# An antibody Fv against a charged helix and loop of integration host factor alpha

A surface of lysines, aspartates and a few exposed hydrophobic side chains poses an awkward problem. Water already serves the charges well, so a binder has to compensate for the hydration it displaces while fitting the nonpolar groups between them. The site here was such a surface on integration host factor subunit alpha, and the binder was an antibody Fv. No binding was measured; the structures were predictions, and every outcome was inferred from them.

Target sequence: MRKSDISRRIADQTGFKQIKADDVVDVILQEIKQTLSRGESVILRRFGTFEVYAKNARDGRNPKTGEPAEIAARNIVRFKPGKPFKDAVNNLLLVETNKS

Starting Fv: VH: EVQLVESGGGLVQPGRSLRLSCTASGFTFSDYEYDWVRQAPGKGLEWVAEITSKKYGYHTEYAESVKGRFTISRDDSKSIVYLQMNSLRTEDTALYYCTRTESLKIGGSYAHFMSVWGKGTTVTVSS VL: DIQMTQSPSSVSASVGDRVTITCRASQSVSSFVNWYQQKPGKAPKLLIYKASNLYSGVPSRFSGSGSGTDFTLTISSLQPEDFASYFCQQDLYKKYTFGGGTKVEME

Predicted starting complex, target first:
């Protein structure tokens, strides 16, 4: 499912013009991004929480050369699903692939 | 000069068909949506149909009163908008305007407004 | 379909008067309302888009306001060329709807 599929479902359910429905999705995504860019969490009740998590600088290796290199400090976005979300996903039974 | 010119109106009997044309000039035709809006004698404005641009998939939408009877189309190579009107009724009697409809992003959302209107073409449906 | 209810249906006014026309939507249309002017025998012409934005070339005596369900067009000092009919129109939903119109006439 792509962004355009989501906005088309919004347009169909609300009766909005397609461009208006596209804007609704864009506003939602932009607000999430802008809020996280300020270091603030986005809390969506019964859905989940988006958070910014800081990772400290550490020593590592250049994956191309194998030589020692510093891995710089960075910020990471994390999504924590809420309980209703996790419960809905846990009703899904995935078939494990066999080693062949 | 930015211009829309409607043609194809006339007097017809109920149940007959007409095809309206709207010829555009003075601007890039393919960038815009187009609408038909009608006005019965002495009455207000009634939106009839819309066709979106190629960018938005040439989607069409119709007023409930004309759905299934009217078909809007466009020919971007000729800069013409059409309204095929089938199974005409006396209630369809009106002056039919073609409009150029703009989409402008203001304050984070798109407004849609009919920035250019033709002078209209008259359709009279009478027995 | 969204109903757009204009009031008054007509108003008698004199040059120099402040004229206020209202438009009510049957459900929220946010700020997606446009206003058009139509003089007798002429095609409509855009005045205001998205509730309060003045279209290019429209005199500053015209202004619009409102959001949600209630919208207003104001002419701060009526001029002779302003005697005309005025229509609101919503553009949030696929099927555009116009108000019934308000005729501004000389007293």
């Amino acid at each position: 499912m792509r962004k355009s599929d989501i906005s088309r479902r919004i347009a169909d359910q609300t009766g909005f013009k397609q461009i208006k429905a596209d804007d609704v999705v864009d506003v939602i995504l932009q607000e999430i991004k802008q809020t996280l860019s300020r270091g603030e969490s986005v809390i969506l009740r019964r859905f989940g929480t988006f958070e910014v998590y800081a990772k400290n600088a550490r020593d590592g290796r250049n994956p191309k050369t194998g030589e020692p290199a510093e891995i710089a400090a960075r910020n990471i976005v994390r999504f924590k699903p809420g309980k209703p979300f996790k419960d809905a996903v846990n009703n899904l039974l995935l078939v494990e692939t066999n080693k062949s | 000069e930015v211009q829309l010119v409607e043609s194809g109106g006339g007097l017809v009997q109920p149940g007959r068909s007409l095809r309206l044309s709207c010829t555009a000039s003075g601007f890039t035709f393919s960038d815009y949506e187009y609408d038909w809006v009608r006005q019965a004698p002495g009455k207000g404005l009634e939106w009839v149909a819309e066709i979106t641009s190629k960018k938005y998939g040439y989607h069409t939408e119709y007023a409930e009163s004309v759905k299934g009877r009217f078909t809007i189309s466009r020919d971007d190579s000729k800069s013409i908008v059409y309204l095929q009107m089938n199974s005409l009724r006396t209630e369809d009697t009106a002056l039919y305007y073609c409009t150029r409809t703009e989409s402008l992003k203001i304050g984070g959302s798109y407004a849609h407004f009919m920035s250019v209107w033709g002078k209209g073409t008259t359709v009279t449906v009478s027995s | 379909d969204i109903q757009m209810t204009q009031s008054p249906s007509s108003v008698s006014a004199s040059v120099g008067d402040r004229v206020t026309i209202t438009c009510r939507a049957s459900q929220s249309v946010s700020s997606f309302v446009n206003w058009y002017q139509q003089k007798p025998g002429k095609a409509p012409k855009l005045l205001i888009y998205k509730a309060s934005n003045l279209y290019s070339g429209v005199p500053s005596r015209f202004s619009g306001s409102g959001s949600g369900t209630d919208f207003t067009l104001t002419i701060s000092s009526l001029q002779p060329e302003d005697f005309a009919s005025y229509f609101c129109q919503q553009d949030l939903y696929k099927k555009y709807t116009f108000g019934g119109g308000t005729k501004v006439e000389m007293e």

Residues are numbered sequentially along each chain rather than by an antibody scheme, and binder residues are marked heavy or light. The site comprised a target loop, Gly15 to Lys17, and its flanking helices. Each variant made one replacement in the working design, the best up to that point, and was compared with it.

## CDR-L3 along the target loop

Light L92I changed a leucine that lay against target Phe16 and Lys20 and shared a backbone hydrogen bond with target Lys17. The variant scored below the working design. No reliable binding pose emerged, so contacts could not explain the loss, although isoleucine's branch next to the backbone may have been hard to accommodate.

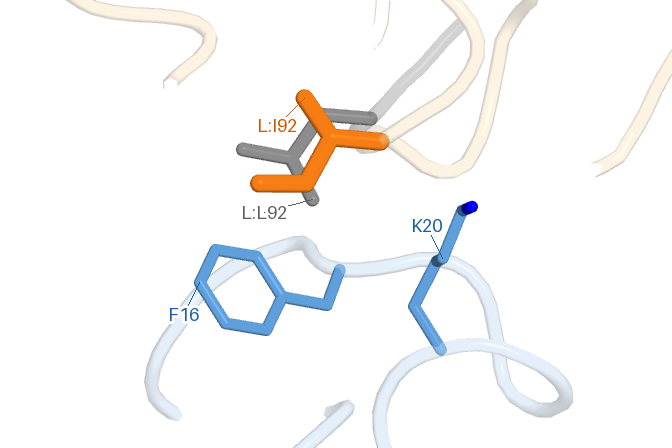
Light L92I beside target Phe16 and Lys20, with the old side chain in gray, the new one in orange and target residues in blue. Dashes in these pictures mark polar contacts in a single prediction; only those that persist from model to model count as bonds in the text.

Light Lys94 formed a salt bridge with target Asp12, touched Ala11, Gly15 and Phe16, and made a backbone hydrogen bond with Gly15. With light K94T, the design scored about the same, and lysine was retained. Threonine kept the backbone bond and rested against target Lys17, suggesting that the salt bridge was dispensable in this setting.

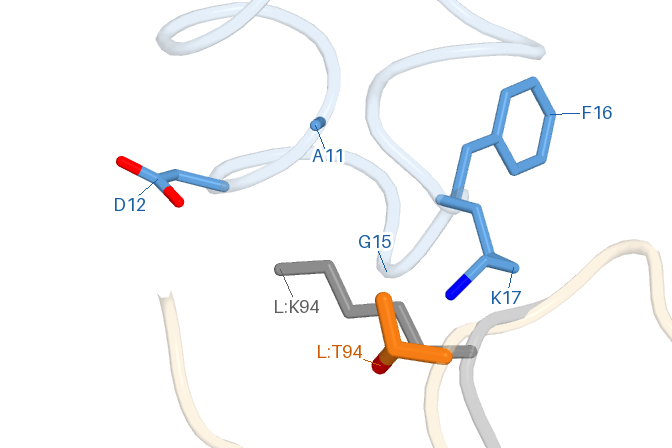
Light K94T with target Asp12, Gly15 and Lys17.

## The acidic pockets around the target lysines

Heavy E33Q removed the charge from a CDR-H1 glutamate paired with target Lys17. Predicted binding was essentially unchanged, and the replacement was not adopted. Glutamine made no persistent target contact, while light Lys94 gained a backbone hydrogen bond to target Lys17. That bond, along with heavy Glu50, the lysine's other acidic partner, may have cushioned the loss.

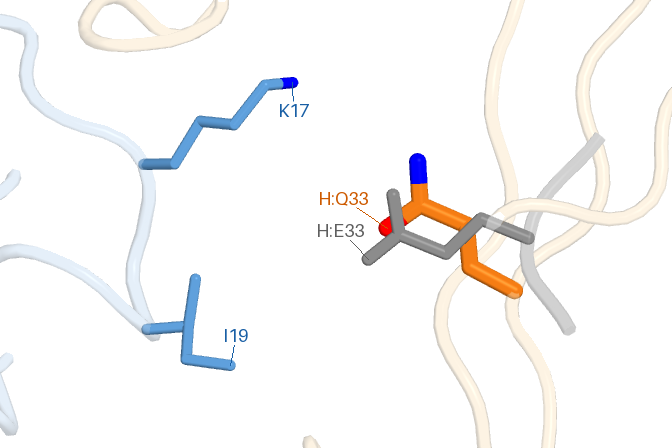
Heavy E33Q near target Lys17 and Ile19.

Light Asp91 held target Lys20 through a salt bridge and a hydrogen bond involving the backbone. Its replacement by the matching amide, light D91N, was predicted to impair binding severely. The complex could not be modelled with confidence. Since asparagine is nearly the same shape as aspartate, the missing charge was the likely cause.

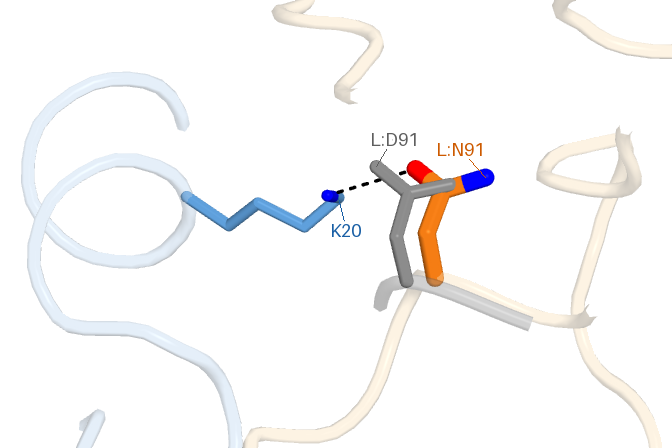
Light D91N facing target Lys20.

Light D91Q put a longer amide in place of the same partner of target Lys20. This variant scored far below the working design and also lacked a dependable pose. Extra reach apparently could not substitute for a carboxylate, and aspartate stayed.

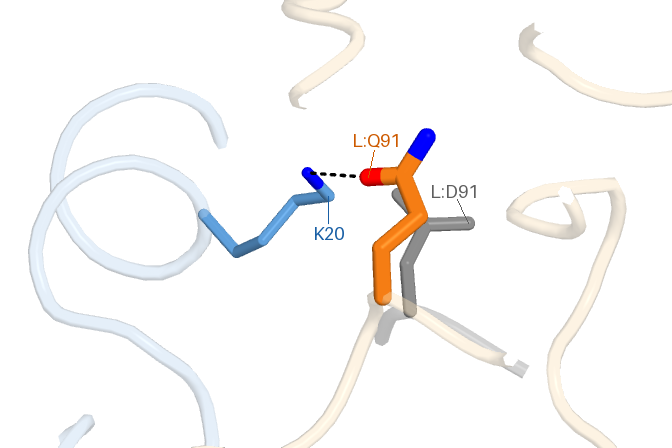
Light D91Q facing target Lys20.

## The helix face and the loop edge

In CDR-H3, heavy S109M replaced a serine that only grazed target Asp23. The variant outperformed the starting Fv in silico and became the working design. Methionine settled against target Asp23, while heavy Tyr110 stopped packing there. A longer nonpolar side chain probably covered helix surface that serine could scarcely reach.

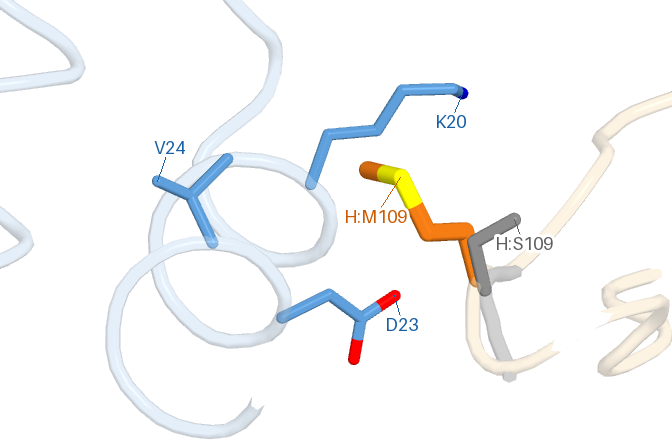
Heavy S109M alongside target Lys20, Asp23 and Val24.

Light K94Y introduced an aromatic ring where lysine bridged to target Asp12 and lay against Ala11 and Phe16. It underperformed by a wide margin in silico and was dropped. With no trustworthy pose to inspect, a poor fit of the bulky ring against the target loop was only a possible explanation.

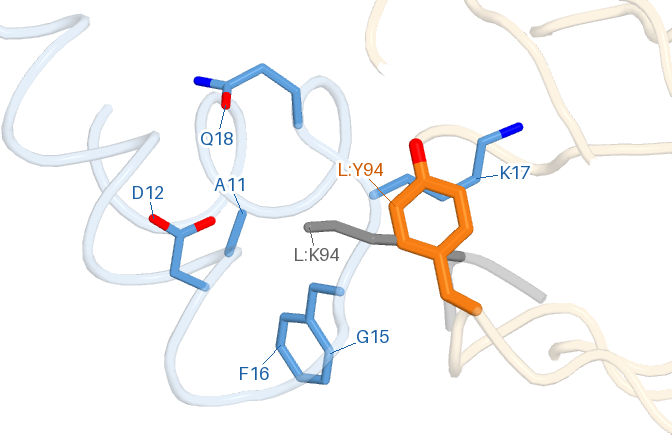
Light K94Y with target Ala11, Asp12 and Gly15 to Gln18.

Heavy M109L exchanged the methionine resting on target Asp23 for a branched hydrophobic residue. The two designs scored about level, so methionine remained. Leucine touched target Asp23 and Val24, heavy Lys105 gained a salt bridge to target Asp23, and heavy Tyr110 packed there again. These additions brought no clear advantage, suggesting that either nonpolar side chain covered the patch adequately.

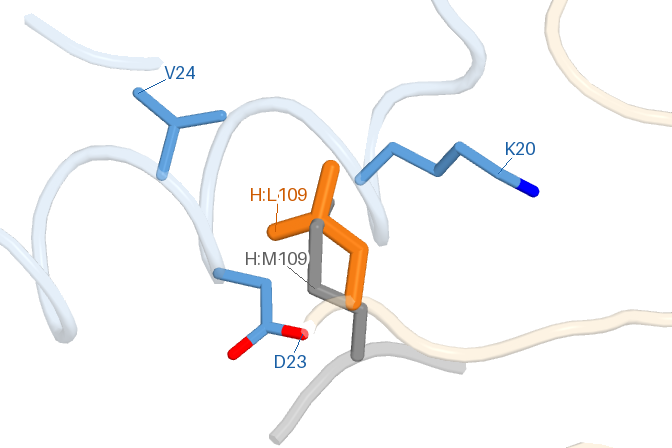
Heavy M109L alongside target Lys20, Asp23 and Val24.

Light Tyr93 lay over target Gly15 and Phe16. Replacing it with a short acid, light Y93D, was predicted to impair binding, and tyrosine was kept. Aspartate reached only target Gly15. Heavy Met109 lost its packing on target Asp23, heavy Tyr110 its backbone bond to that residue, and light Leu92 its backbone bond to target Lys17. New contacts from heavy Lys105, heavy Tyr110 and light Lys94 evidently did not compensate. The ring may have helped seat the whole Fv.

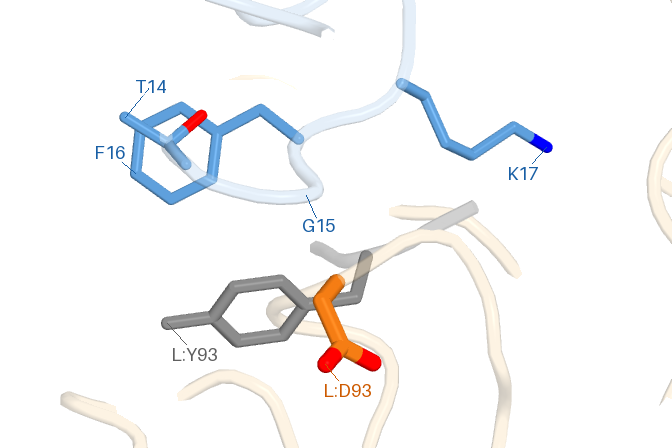
Light Y93D beside target Thr14 to Lys17.

## Around target Lys17

Heavy His112 touched target Lys17 and Ile19 and hydrogen bonded to Lys20. The heavy H112N variant scored above the working design and was carried forward. Asparagine preserved the bond to target Lys20 without the packing contacts. A smaller polar group probably sat more comfortably between the two target lysines.

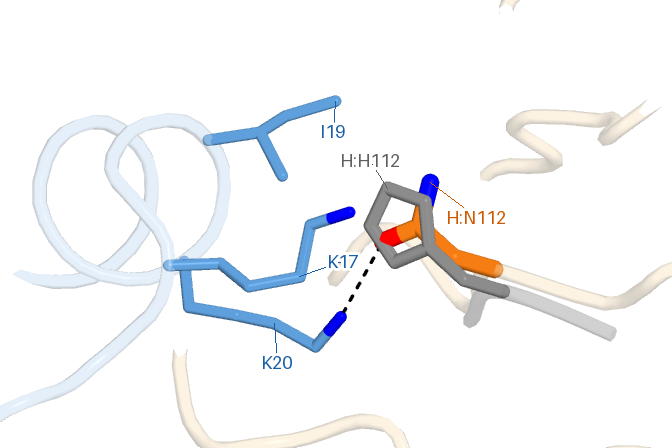
Heavy H112N among target Lys17, Ile19 and Lys20.

Light K94Y was then tested with heavy Asn112 in place, again removing the lysine paired with target Asp12. It was predicted to impair binding greatly and was set aside. This time a pose was available: tyrosine kept the backbone bond to target Gly15 and touched Gly15 and Lys17, but left Ala11, Asp12 and Phe16. The ring seemed unable to follow lysine's path toward that helix.

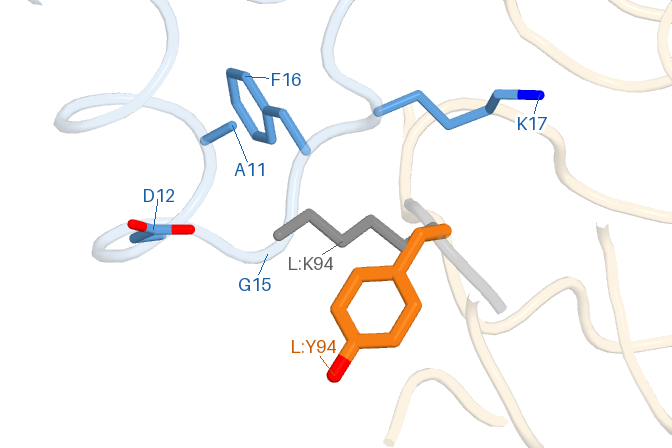
Light K94Y with target Ala11, Asp12 and Gly15 to Lys17.

Heavy N112D placed a negative charge on the residue that hydrogen bonded to target Lys20. It made little difference in silico, and asparagine stayed. Aspartate formed salt bridges with both target Lys17 and Lys20, but the cost of burying another acid near those already present may have cancelled the benefit.

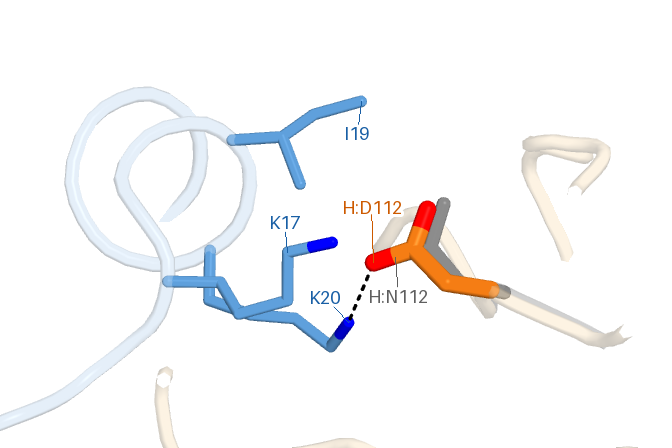
Heavy N112D among target Lys17, Ile19 and Lys20.

Light K94V substituted a short nonpolar side chain for the lysine that reached target Ala11, Asp12 and Phe16. The variant underperformed in silico and was not kept. Valine retained the backbone bond to target Gly15 and touched Lys17, just as threonine had, so contacts did not explain their different outcomes. Threonine's hydroxyl or the intervening heavy-chain replacements could have mattered.

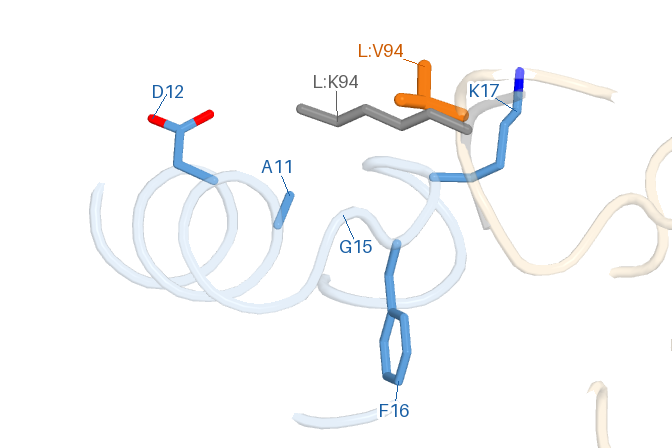
Light K94V with target Asp12, Gly15 and Lys17.

Heavy E33Q was repeated on the design carrying heavy Met109 and Asn112, where the glutamate still paired with target Lys17. Here it scored below the working design, and glutamate was retained. Glutamine again found no lasting contact, and this time no new bond appeared elsewhere. The value of the salt bridge seemed to depend on its surroundings.

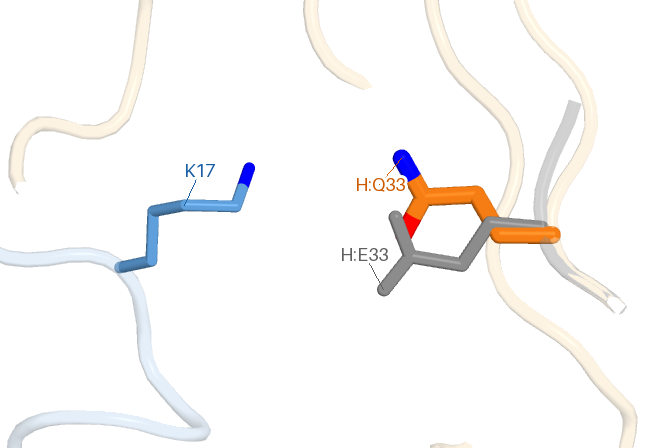
Heavy E33Q facing target Lys17.

## The aspartates on the flanking helices

Heavy Y110H changed a tyrosine that leaned on target Ile19 and made backbone hydrogen bonds to Lys20 and Asp23. The replacement was predicted to improve binding and entered the working design. Histidine kept those contacts and added packing and a hydrogen bond with target Asp23, while heavy Met109 gained contact with target Lys20. The smaller ring probably positioned a donor near the acid while still covering the isoleucine.

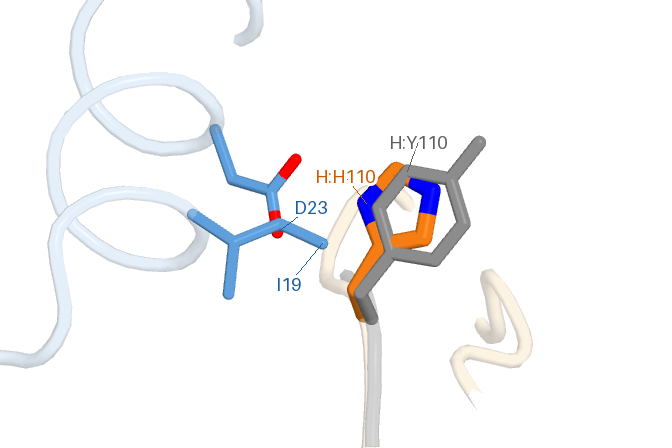
Heavy Y110H beside target Ile19 and Asp23.

Light K94F put a purely hydrophobic ring in place of the lysine contacting target Ala11, Asp12 and Phe16. It scored below the working design, so lysine remained. Phenylalanine kept the backbone bond to target Gly15 and lay against Gly15 and Lys17, while heavy Met109 lost contact with target Lys20. As with tyrosine, ring packing on the loop appeared to be a poor trade for lysine's contacts.

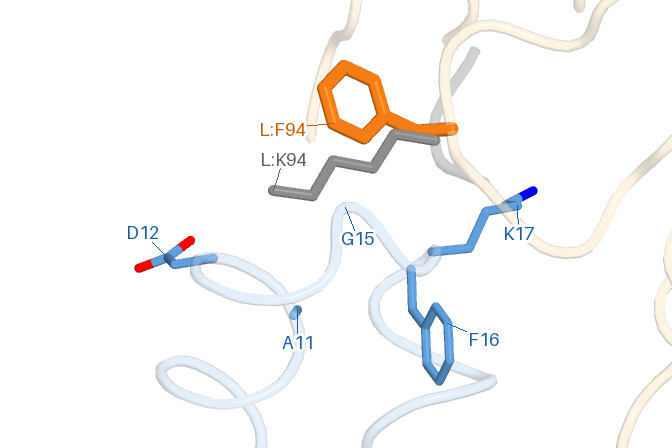
Light K94F with target Ala11, Asp12 and Gly15 to Lys17.

## The whole interface

The best design combined heavy S109M, H112N and Y110H, all in CDR-H3. It scored far above the starting Fv, and its interface was predicted with confidence.

Final Fv: VH: EVQLVESGGGLVQPGRSLRLSCTASGFTFSDYEYDWVRQAPGKGLEWVAEITSKKYGYHTEYAESVKGRFTISRDDSKSIVYLQMNSLRTEDTALYYCTRTESLKIGGMHANFMSVWGKGTTVTVSS VL: DIQMTQSPSSVSASVGDRVTITCRASQSVSSFVNWYQQKPGKAPKLLIYKASNLYSGVPSRFSGSGSGTDFTLTISSLQPEDFASYFCQQDLYKKYTFGGGTKVEME

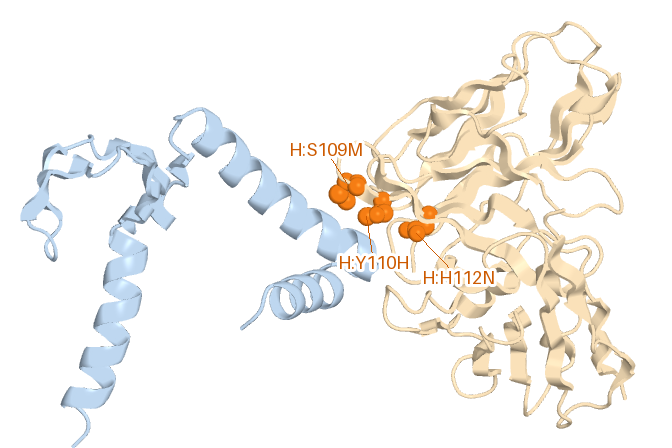
The whole final complex, with the target in pale blue, the binder in pale orange and side chains that differ from the start as orange spheres.

The predictions favored acidic partners for both target lysines: light Asp91 for Lys20, and heavy Glu33, alongside heavy Glu50, for Lys17. Between the lysines, heavy position 112 was best served by a small polar residue, either asparagine or aspartate. Near target Asp23, they favored methionine or leucine at heavy 109 and a compact, hydrogen-bonding histidine at heavy 110. Heavy Tyr56, light Phe32 and light Tyr96 supplied aromatic contacts but, like heavy Glu50, were never varied.

Along the target loop, the predictions favored leucine at light 92, tyrosine at light 93 and lysine at light 94, where threonine was tolerated in the starting Fv. They disfavored neutralizing light Asp91 or, once CDR-H3 had changed, heavy Glu33. They also weighed against isoleucine at light 92, aspartate at light 93, and valine or an aromatic ring, especially tyrosine, at light 94.